Student: The target is the J domain of the DnaJ-related protein rsp1 from Schizosaccharomyces pombe: DYYTILGAESTSSYVEIRQQYLKLVLRYHPDRNPGREAEVLPQFQLIQKAHEVLKDPKLRELFDQRR

The starting design is a 94-residue minibinder: MSLAEQIVIQLIKTVEKVKDKKARDKALKTLYEMLGRIKEDLNKKENRDFVKKKARELIEYIANNPAFSKYASLLKTLADYLIDTIDDIEAKLQ

Predicted structure:
Amino acid sequence: DYYTILGAESTSSYVEIRQQYLKLVLRYHPDRNPGREAEVLPQFQLIQKAHEVLKDPKLRELFDQRR
Amino acid sequence: MSLAEQIVIQLIKTVEKVKDKKARDKALKTLYEMLGRIKEDLNKKENRDFVKKKARELIEYIANNPAFSKYASLLKTLADYLIDTIDDIEAKLQ
Repeated sequence: DYYTILGAESTSSYVEIRQQYLKLVLRYHPDRNPGREAEVLPQFQLIQKAHEVLKDPKLRELFDQRR
Repeated sequence: MSLAEQIVIQLIKTVEKVKDKKARDKALKTLYEMLGRIKEDLNKKENRDFVKKKARELIEYIANNPAFSKYASLLKTLADYLIDTIDDIEAKLQ
């Protein structure tokens, strides 16, 4: 669930989605986690995917319809 | 503080860790110019265009300069997100 991955709600505004993404990038980006790159990379990739879907109104609507 | 401002500040903080003084200073000059336009007014098209143009130039400079290799992926992620944030502002002004 992309909302869970971003720590957001299905009712979250696009502003809230964007703020949450920045927070998670700064926490989980491999370059911010030296010595733990392999550990954080899967979560970071999920965060990037969730943001791609939820930032786009058309993709978000499609996701909401199929969940 | 606006999200665009926050992103540029994180870019600045990251670039400050680059050891090569020439590469660091060039990137910082660009980032401070972008920050100035963001603080001025992102409702003005010329400021949005300036910031996006400089962000794209910065991405290319970073990709082609090994001085940034340790931080290149993070810098690209933040710069791409800045462009995305500017595009969102532009869409809301329609």

Where do they meet?

Tutor: All structures and binding effects here are predicted by computation, not measured in a laboratory. The site is mostly helical. Target residues Y21, L22, V25 and L26 form a nonpolar patch, flanked by R18, H51 and K55 on one side and H29, D31 and R32 on the other.

The binder's first helix contributes L3, I7 and Q10. Its fourth helix runs across the site with S73, L74, T77, Y81, D84 and D88.

Student: What happens with T77R+D88Y? Binder T77 touches and hydrogen-bonds to target H29, and D88 rests against target R18.

Tutor: Predicted affinity decreases from the start. The variant has no reliable pose, so its contacts cannot explain why. Both side chains grow, and crowding is one possibility.

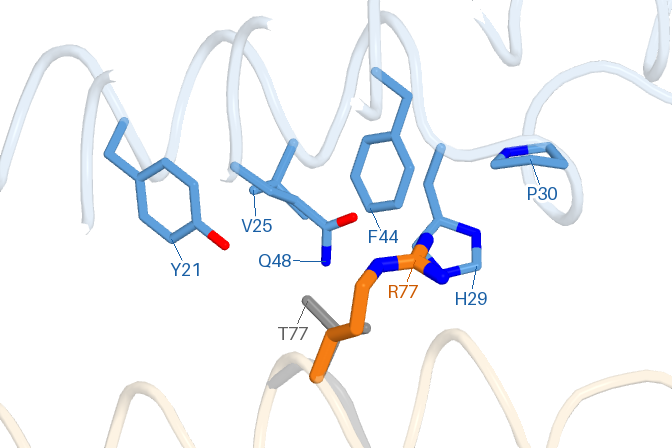
T77R laid onto the earlier design's pose near target V25, H29 and F44, with the old side chain gray, the new one orange and target residues blue. Each close-up shows one of several predicted models, with close polar atoms joined by dashes; the text counts only contacts that most of the models share.

Student: And S73H+D84A? Binder S73 hydrogen-bonds to target H29, while D84 forms a salt bridge with target K55.

Tutor: It scores below the starting design, and its placement is uncertain. Alanine cannot form a salt bridge, which may matter, but the two mutations are not separated.

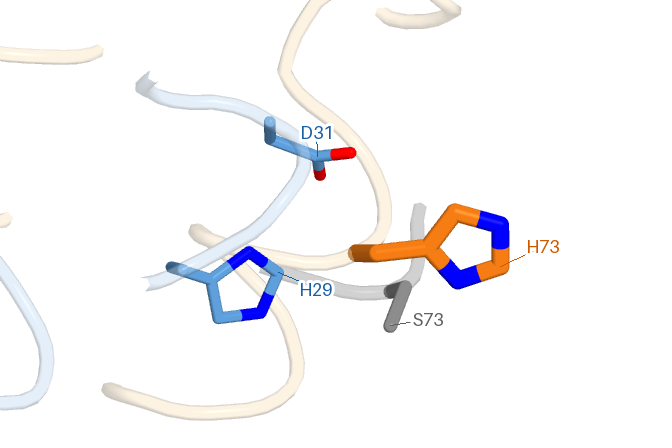
S73H near target H29 and D31.

Student: S73R+Y81W changes that serine again, along with binder Y81, which contacts target R18, Y21, L22 and H51 and hydrogen-bonds to the R18 backbone. How does it fare?

Tutor: This also scores below the start, with no dependable binding mode. Tryptophan lacks the tyrosine hydroxyl and arginine is much longer than serine, so either could upset the fit.

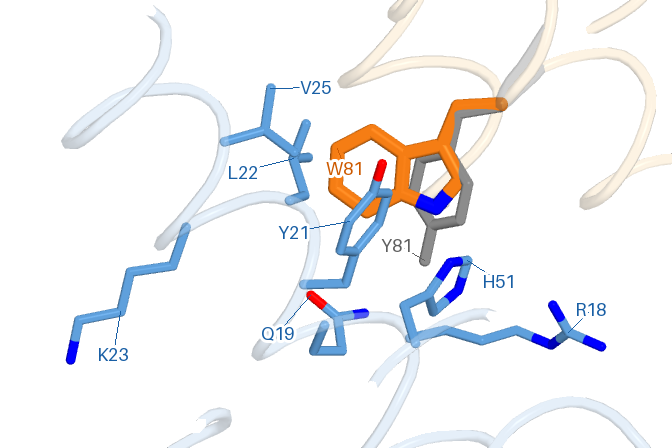
Y81W laid onto the earlier design's pose, near target R18, Y21, L22 and H51.

Student: What about Q6Y+D84E? Binder Q6, in the first helix, only grazes target Q19 and L22, and D84 pairs with target K55.

Tutor: Predicted affinity decreases, so the start remains the best design so far. Glutamate keeps the charge with a longer reach and tyrosine adds bulk, but without a trustworthy pose the cause stays open.

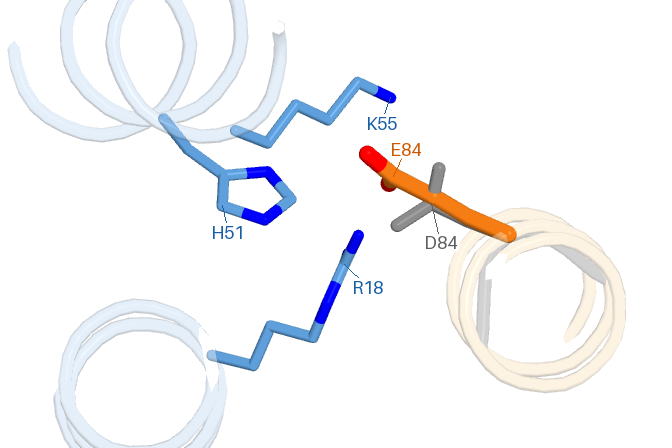
D84E laid onto the earlier design's pose, near target R18, H51 and K55.

Student: In K70R+D88E, binder K70 sits in a loop and brushes target D31, while D88 lies against target R18. What follows?

Tutor: Predicted affinity increases greatly, making this the best design so far, and both mutations carry forward. R70 hydrogen-bonds to the backbone of target D31, and E88 keeps the contact with R18. The added bond may help, as may a longer acid beside the positive R18, but this variant cannot apportion the gain.

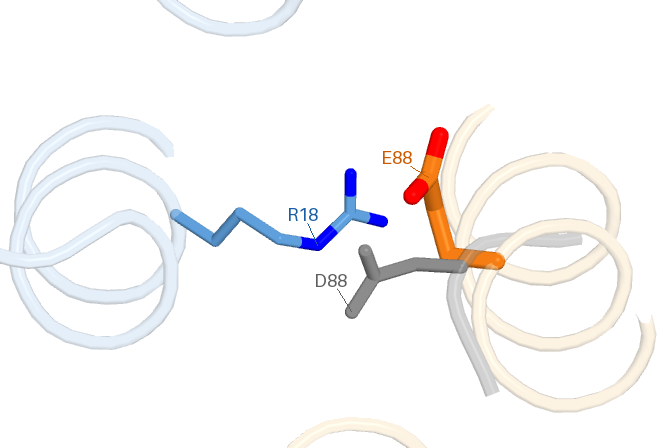
D88E beside target R18.

Student: On that background, what does Q10E+Y81L do? Binder Q10 touches target L26, and Y81 has its hydrogen bond to target R18 and its contacts around Y21 and L22.

Tutor: It scores above the best design so far, and both mutations are kept. E10 still touches L26. L81 retains R18, Y21 and L22 but gives up H51 and the hydrogen bond.

Elsewhere, binder T77 trades its hydrogen bond to target H29 for contact with V25, L3 shifts from target L22 toward Q19, and D84 loses a salt bridge to target R18. Leucine may let the helix settle differently on the nonpolar patch, or the new acid may suit a site rich in positive charge.

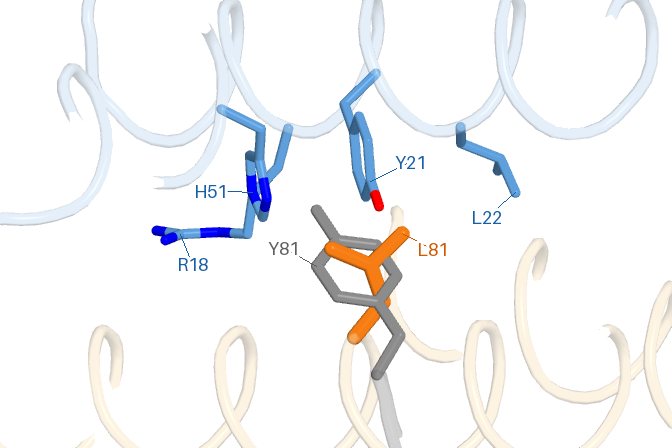
Y81L among target R18, Y21, L22 and H51.

Student: L81I swaps that leucine, against target R18, Y21 and L22, for its isomer. Does it matter?

Tutor: Predicted affinity is essentially unchanged, and L81 stays. Isoleucine reaches the same target residues, suggesting that this spot accepts either branching pattern in a nonpolar side chain of this size.

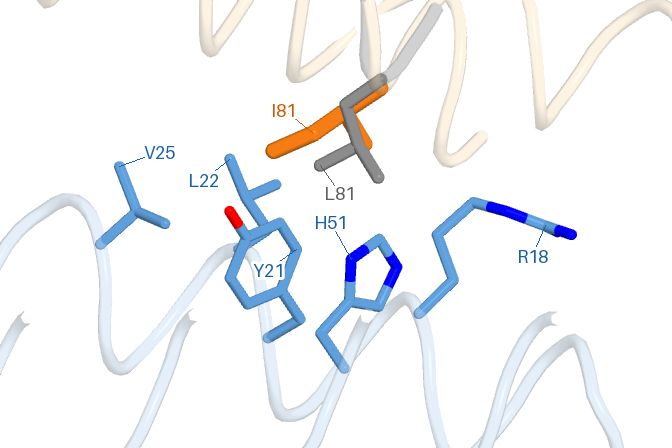
L81I with target R18, Y21, L22, V25 and H51.

Student: What of A72P+L74V, both in the fourth helix? Binder A72 hardly meets target D31. L74 lies against target H29, D31 and R32, with backbone hydrogen bonds to H29 and D31.

Tutor: The variant scores far below the best design so far. P72 remains peripheral. V74 keeps the backbone bonds but loses R32, which gains a salt bridge with binder E10. Valine may be too short, or proline may disturb the local backbone.

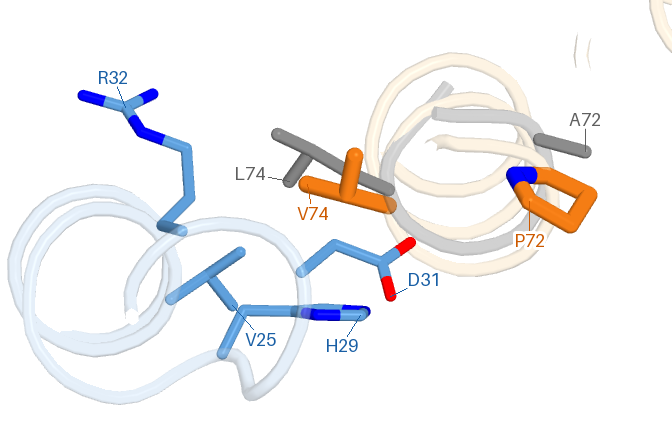
A72P+L74V near target H29, D31 and R32.

Student: And S73H+L78F? Binder S73 bonds to target H29, while L78, on the same helix, skims target L22, V25 and L26.

Tutor: Predicted affinity decreases sharply. H73 keeps the hydrogen bond and presses against target H29 and F44, and F78 sits firmly on L22, V25 and L26. However, binder I7 loses its contact with L22. The larger rings may push the first helix away, so added contacts need not mean a better fit.

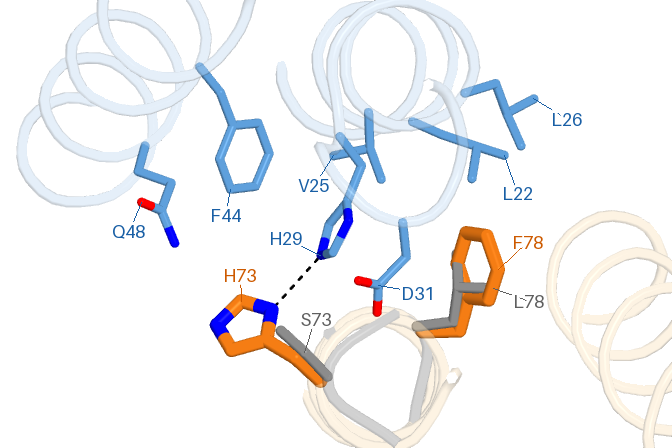
S73H+L78F with target L22, V25, L26, H29 and F44.

Student: Binder T85, in the fourth helix, only just reaches target R18. What does T85D do?

Tutor: Predicted affinity increases, and T85D joins the best design so far. D85 rests against R18 and forms a salt bridge with it. This mutation comes alone, so the gain belongs to it, most likely through that charge pairing.

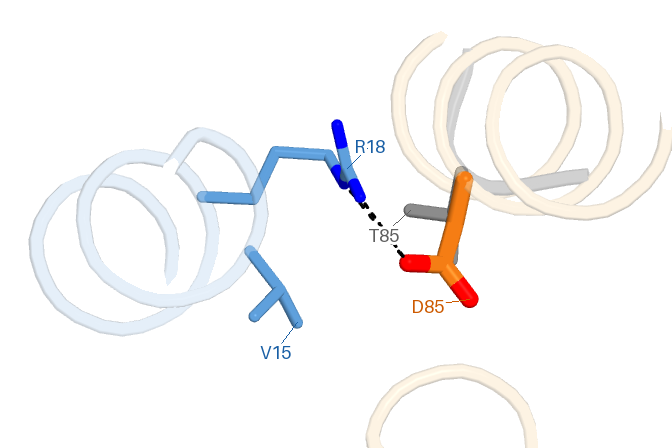
T85D near target V15 and R18.

Student: How about R70N? Binder R70 touches target D31 and hydrogen-bonds to its backbone.

Tutor: The two designs score about level, so R70 stays. N70 has little contact with D31, but binder S73 gains a backbone hydrogen bond to that residue. This may compensate, or the arginine's bond may simply contribute little.

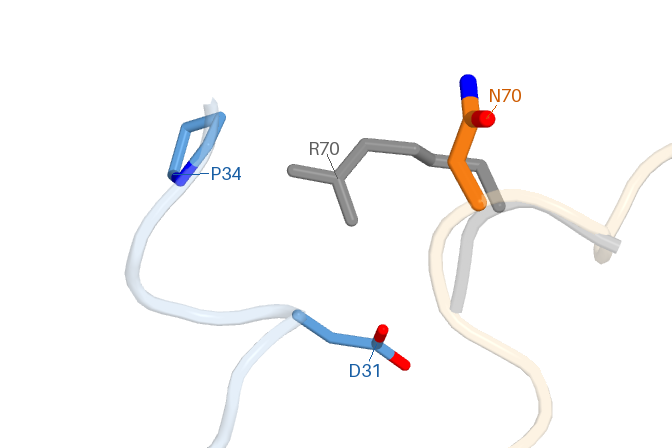
R70N near target D31 and P34.

Student: R70K+D85I changes the same arginine beside target D31, plus the aspartate paired with target R18. What is the result?

Tutor: There is a large decrease in predicted affinity. K70 only brushes D31, and I85 touches R18 without a salt bridge. Since position 70 tolerates asparagine, the lost charge at 85 is the likelier cause, though it is not isolated here.

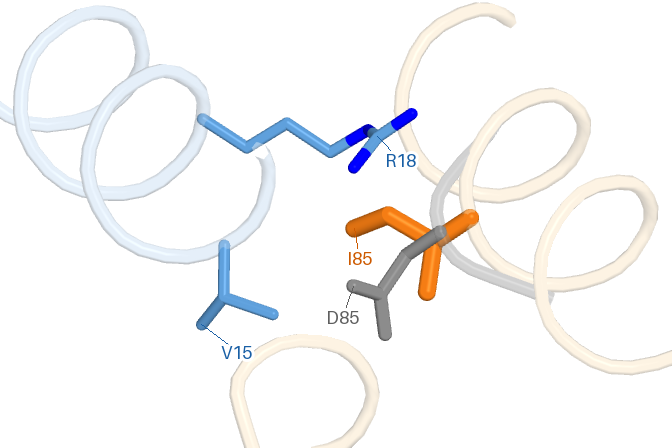
D85I near target V15 and R18.

Student: What about L81D, replacing the binder leucine that meets target R18, Y21 and L22?

Tutor: It scores far below the best design so far. D81 keeps only Y21, while binder L3 regains target L22. Despite the nearby R18, a short, charged side chain probably covers this patch poorly and pays a price for shedding water.

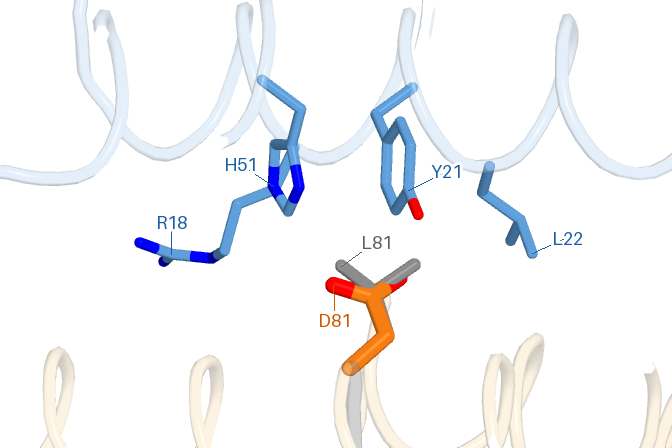
L81D among target R18, Y21, L22 and H51.

Student: R70H+L81D combines that mutation with a change to the arginine bonded to target D31. How does the pair do?

Tutor: Predicted affinity again decreases steeply, and this time no credible pose emerges. L81D causes a large loss by itself, so little can be inferred about the histidine.

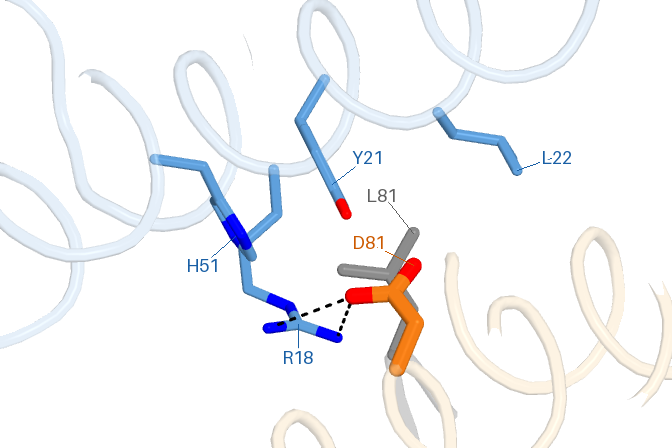
L81D from R70H+L81D, with target R18, Y21, L22 and H51.

Student: And S73N+L81W, at the serine bonded to target H29 and the leucine on the nonpolar patch?

Tutor: That scores far below the best design so far, with a placement too uncertain to read. Tryptophan may be too bulky, but both variants containing it at 81 also change S73, so either position could be responsible.

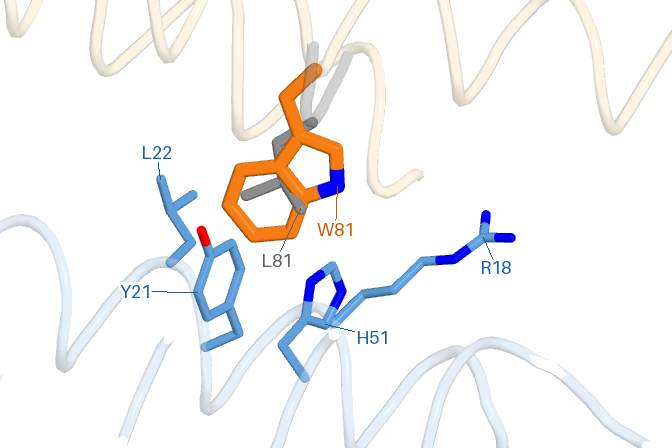
L81W near target R18, Y21, L22 and H51.

Student: In the first helix, binder I7 leans on target L22. What happens with I7A?

Tutor: Predicted affinity decreases greatly. A7 makes no lasting contact with the target. Isoleucine probably supplies important nonpolar cover for L22, and it may also help hold the binder's helices together.

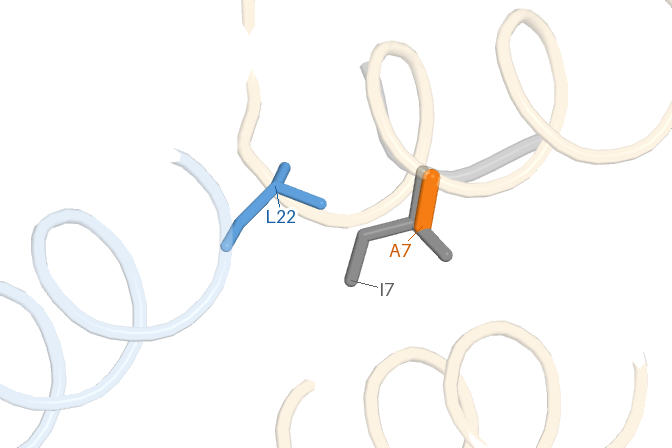
I7A beside target L22.

Student: What does S73L+L74N do? Binder S73 bonds to target H29, and L74 fits against target H29, D31 and R32.

Tutor: It scores far below the best design so far and cannot be placed with confidence. Leucine at 73 has no side-chain hydrogen bond to offer, and asparagine makes 74 polar. Either could unsettle this end of the interface.

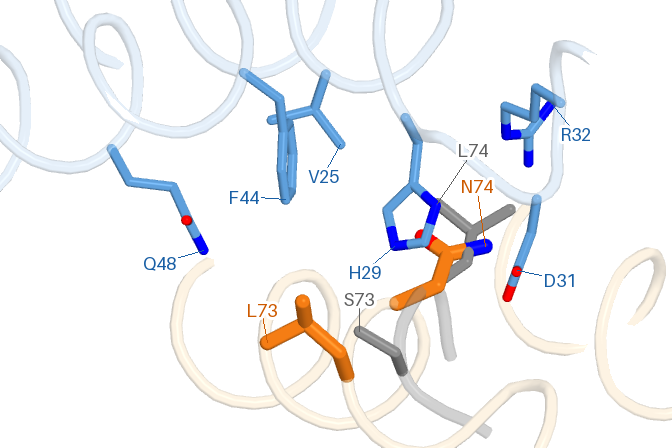
S73L+L74N near target H29, D31, R32 and F44.

Student: How about L81F+D84S? Binder L81 contacts target R18, Y21 and L22, and D84 pairs with target K55.

Tutor: Predicted affinity decreases. F81 keeps the leucine's partners and adds target H51, but S84 scarcely reaches K55. Binder L3 shifts from target Q19 to L22, and T77 gains contact with target H29. The lost salt bridge may outweigh the added contacts, or the ring may fit less well than leucine.

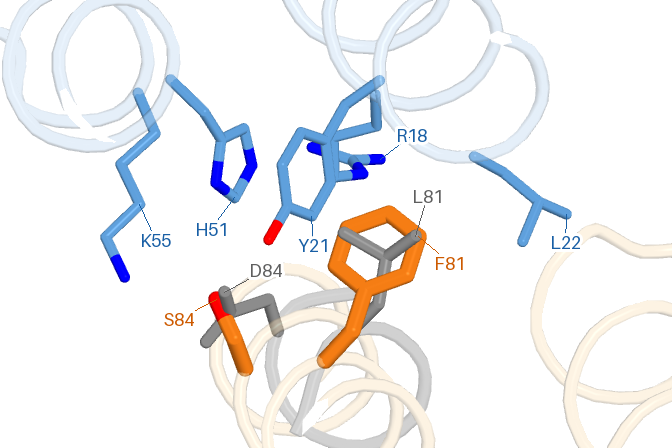
L81F+D84S with target R18, Y21, L22, H51 and K55.

Student: L81S+D84M changes the same leucine on the patch and aspartate beside target K55. Where does it land?

Tutor: It scores far below the best design so far, without a reliable pose. Serine offers little nonpolar surface and methionine cannot form a salt bridge, so both may contribute.

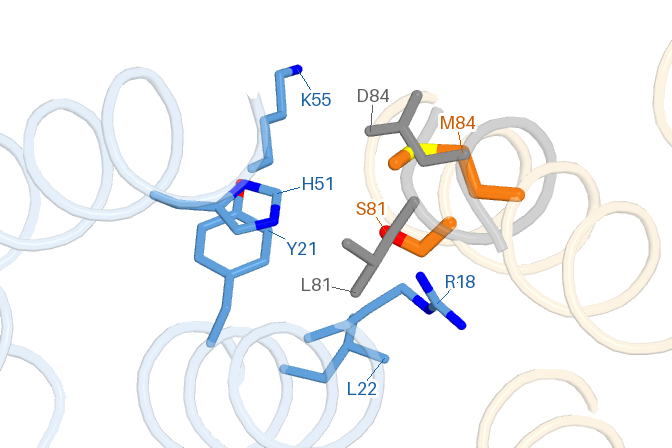
L81S+D84M with target R18, Y21, L22, H51 and K55.

Student: Which design is best overall?

Tutor: The one carrying Q10E+K70R+Y81L+T85D+D88E: MSLAEQIVIELIKTVEKVKDKKARDKALKTLYEMLGRIKEDLNKKENRDFVKKKARELIEYIANNPAFSRYASLLKTLADLLIDDIDEIEAKLQ

Its predicted affinity is far above that of the start, and its interface is modelled with confidence. In this complex, binder D85 and E88 both form salt bridges with target R18.

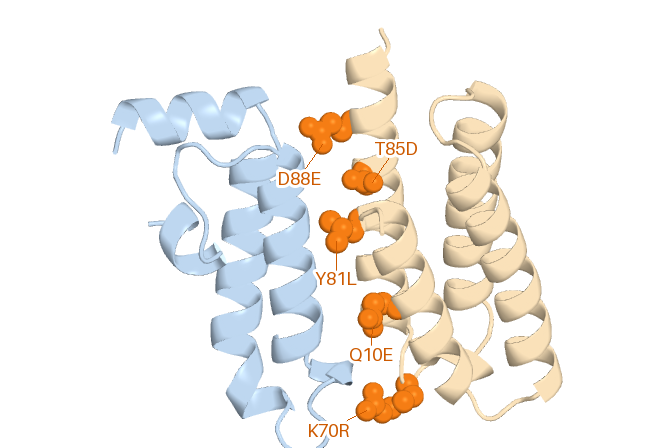
The whole final complex, with the target pale blue, the binder pale orange and side chains that differ from the start as orange spheres.

Student: So what does this target want from a binder?

Tutor: The predictions favor medium-sized nonpolar side chains on the central patch: isoleucine at binder position 7 against target L22, and leucine or isoleucine at 81 against R18, Y21 and L22. Beside the patch they favor acids, with binder D85 and E88 facing target R18 and D84 facing K55. Of those acids, only D85 has its benefit shown by a single mutation.

At the other end, they favor keeping the small, hydrogen-bonding S73 at target H29 and L74 against H29, D31 and R32, although that evidence comes from paired mutations. Binder position 70 is more forgiving, accepting arginine or asparagine.

They disfavor shrinking I7 to alanine or putting aspartate at 81. Less certainly, they also disfavor removing the acids at 84 and 85, or adding bulk at 73, 77, 78 or 81, even where a larger side chain touches more of the target.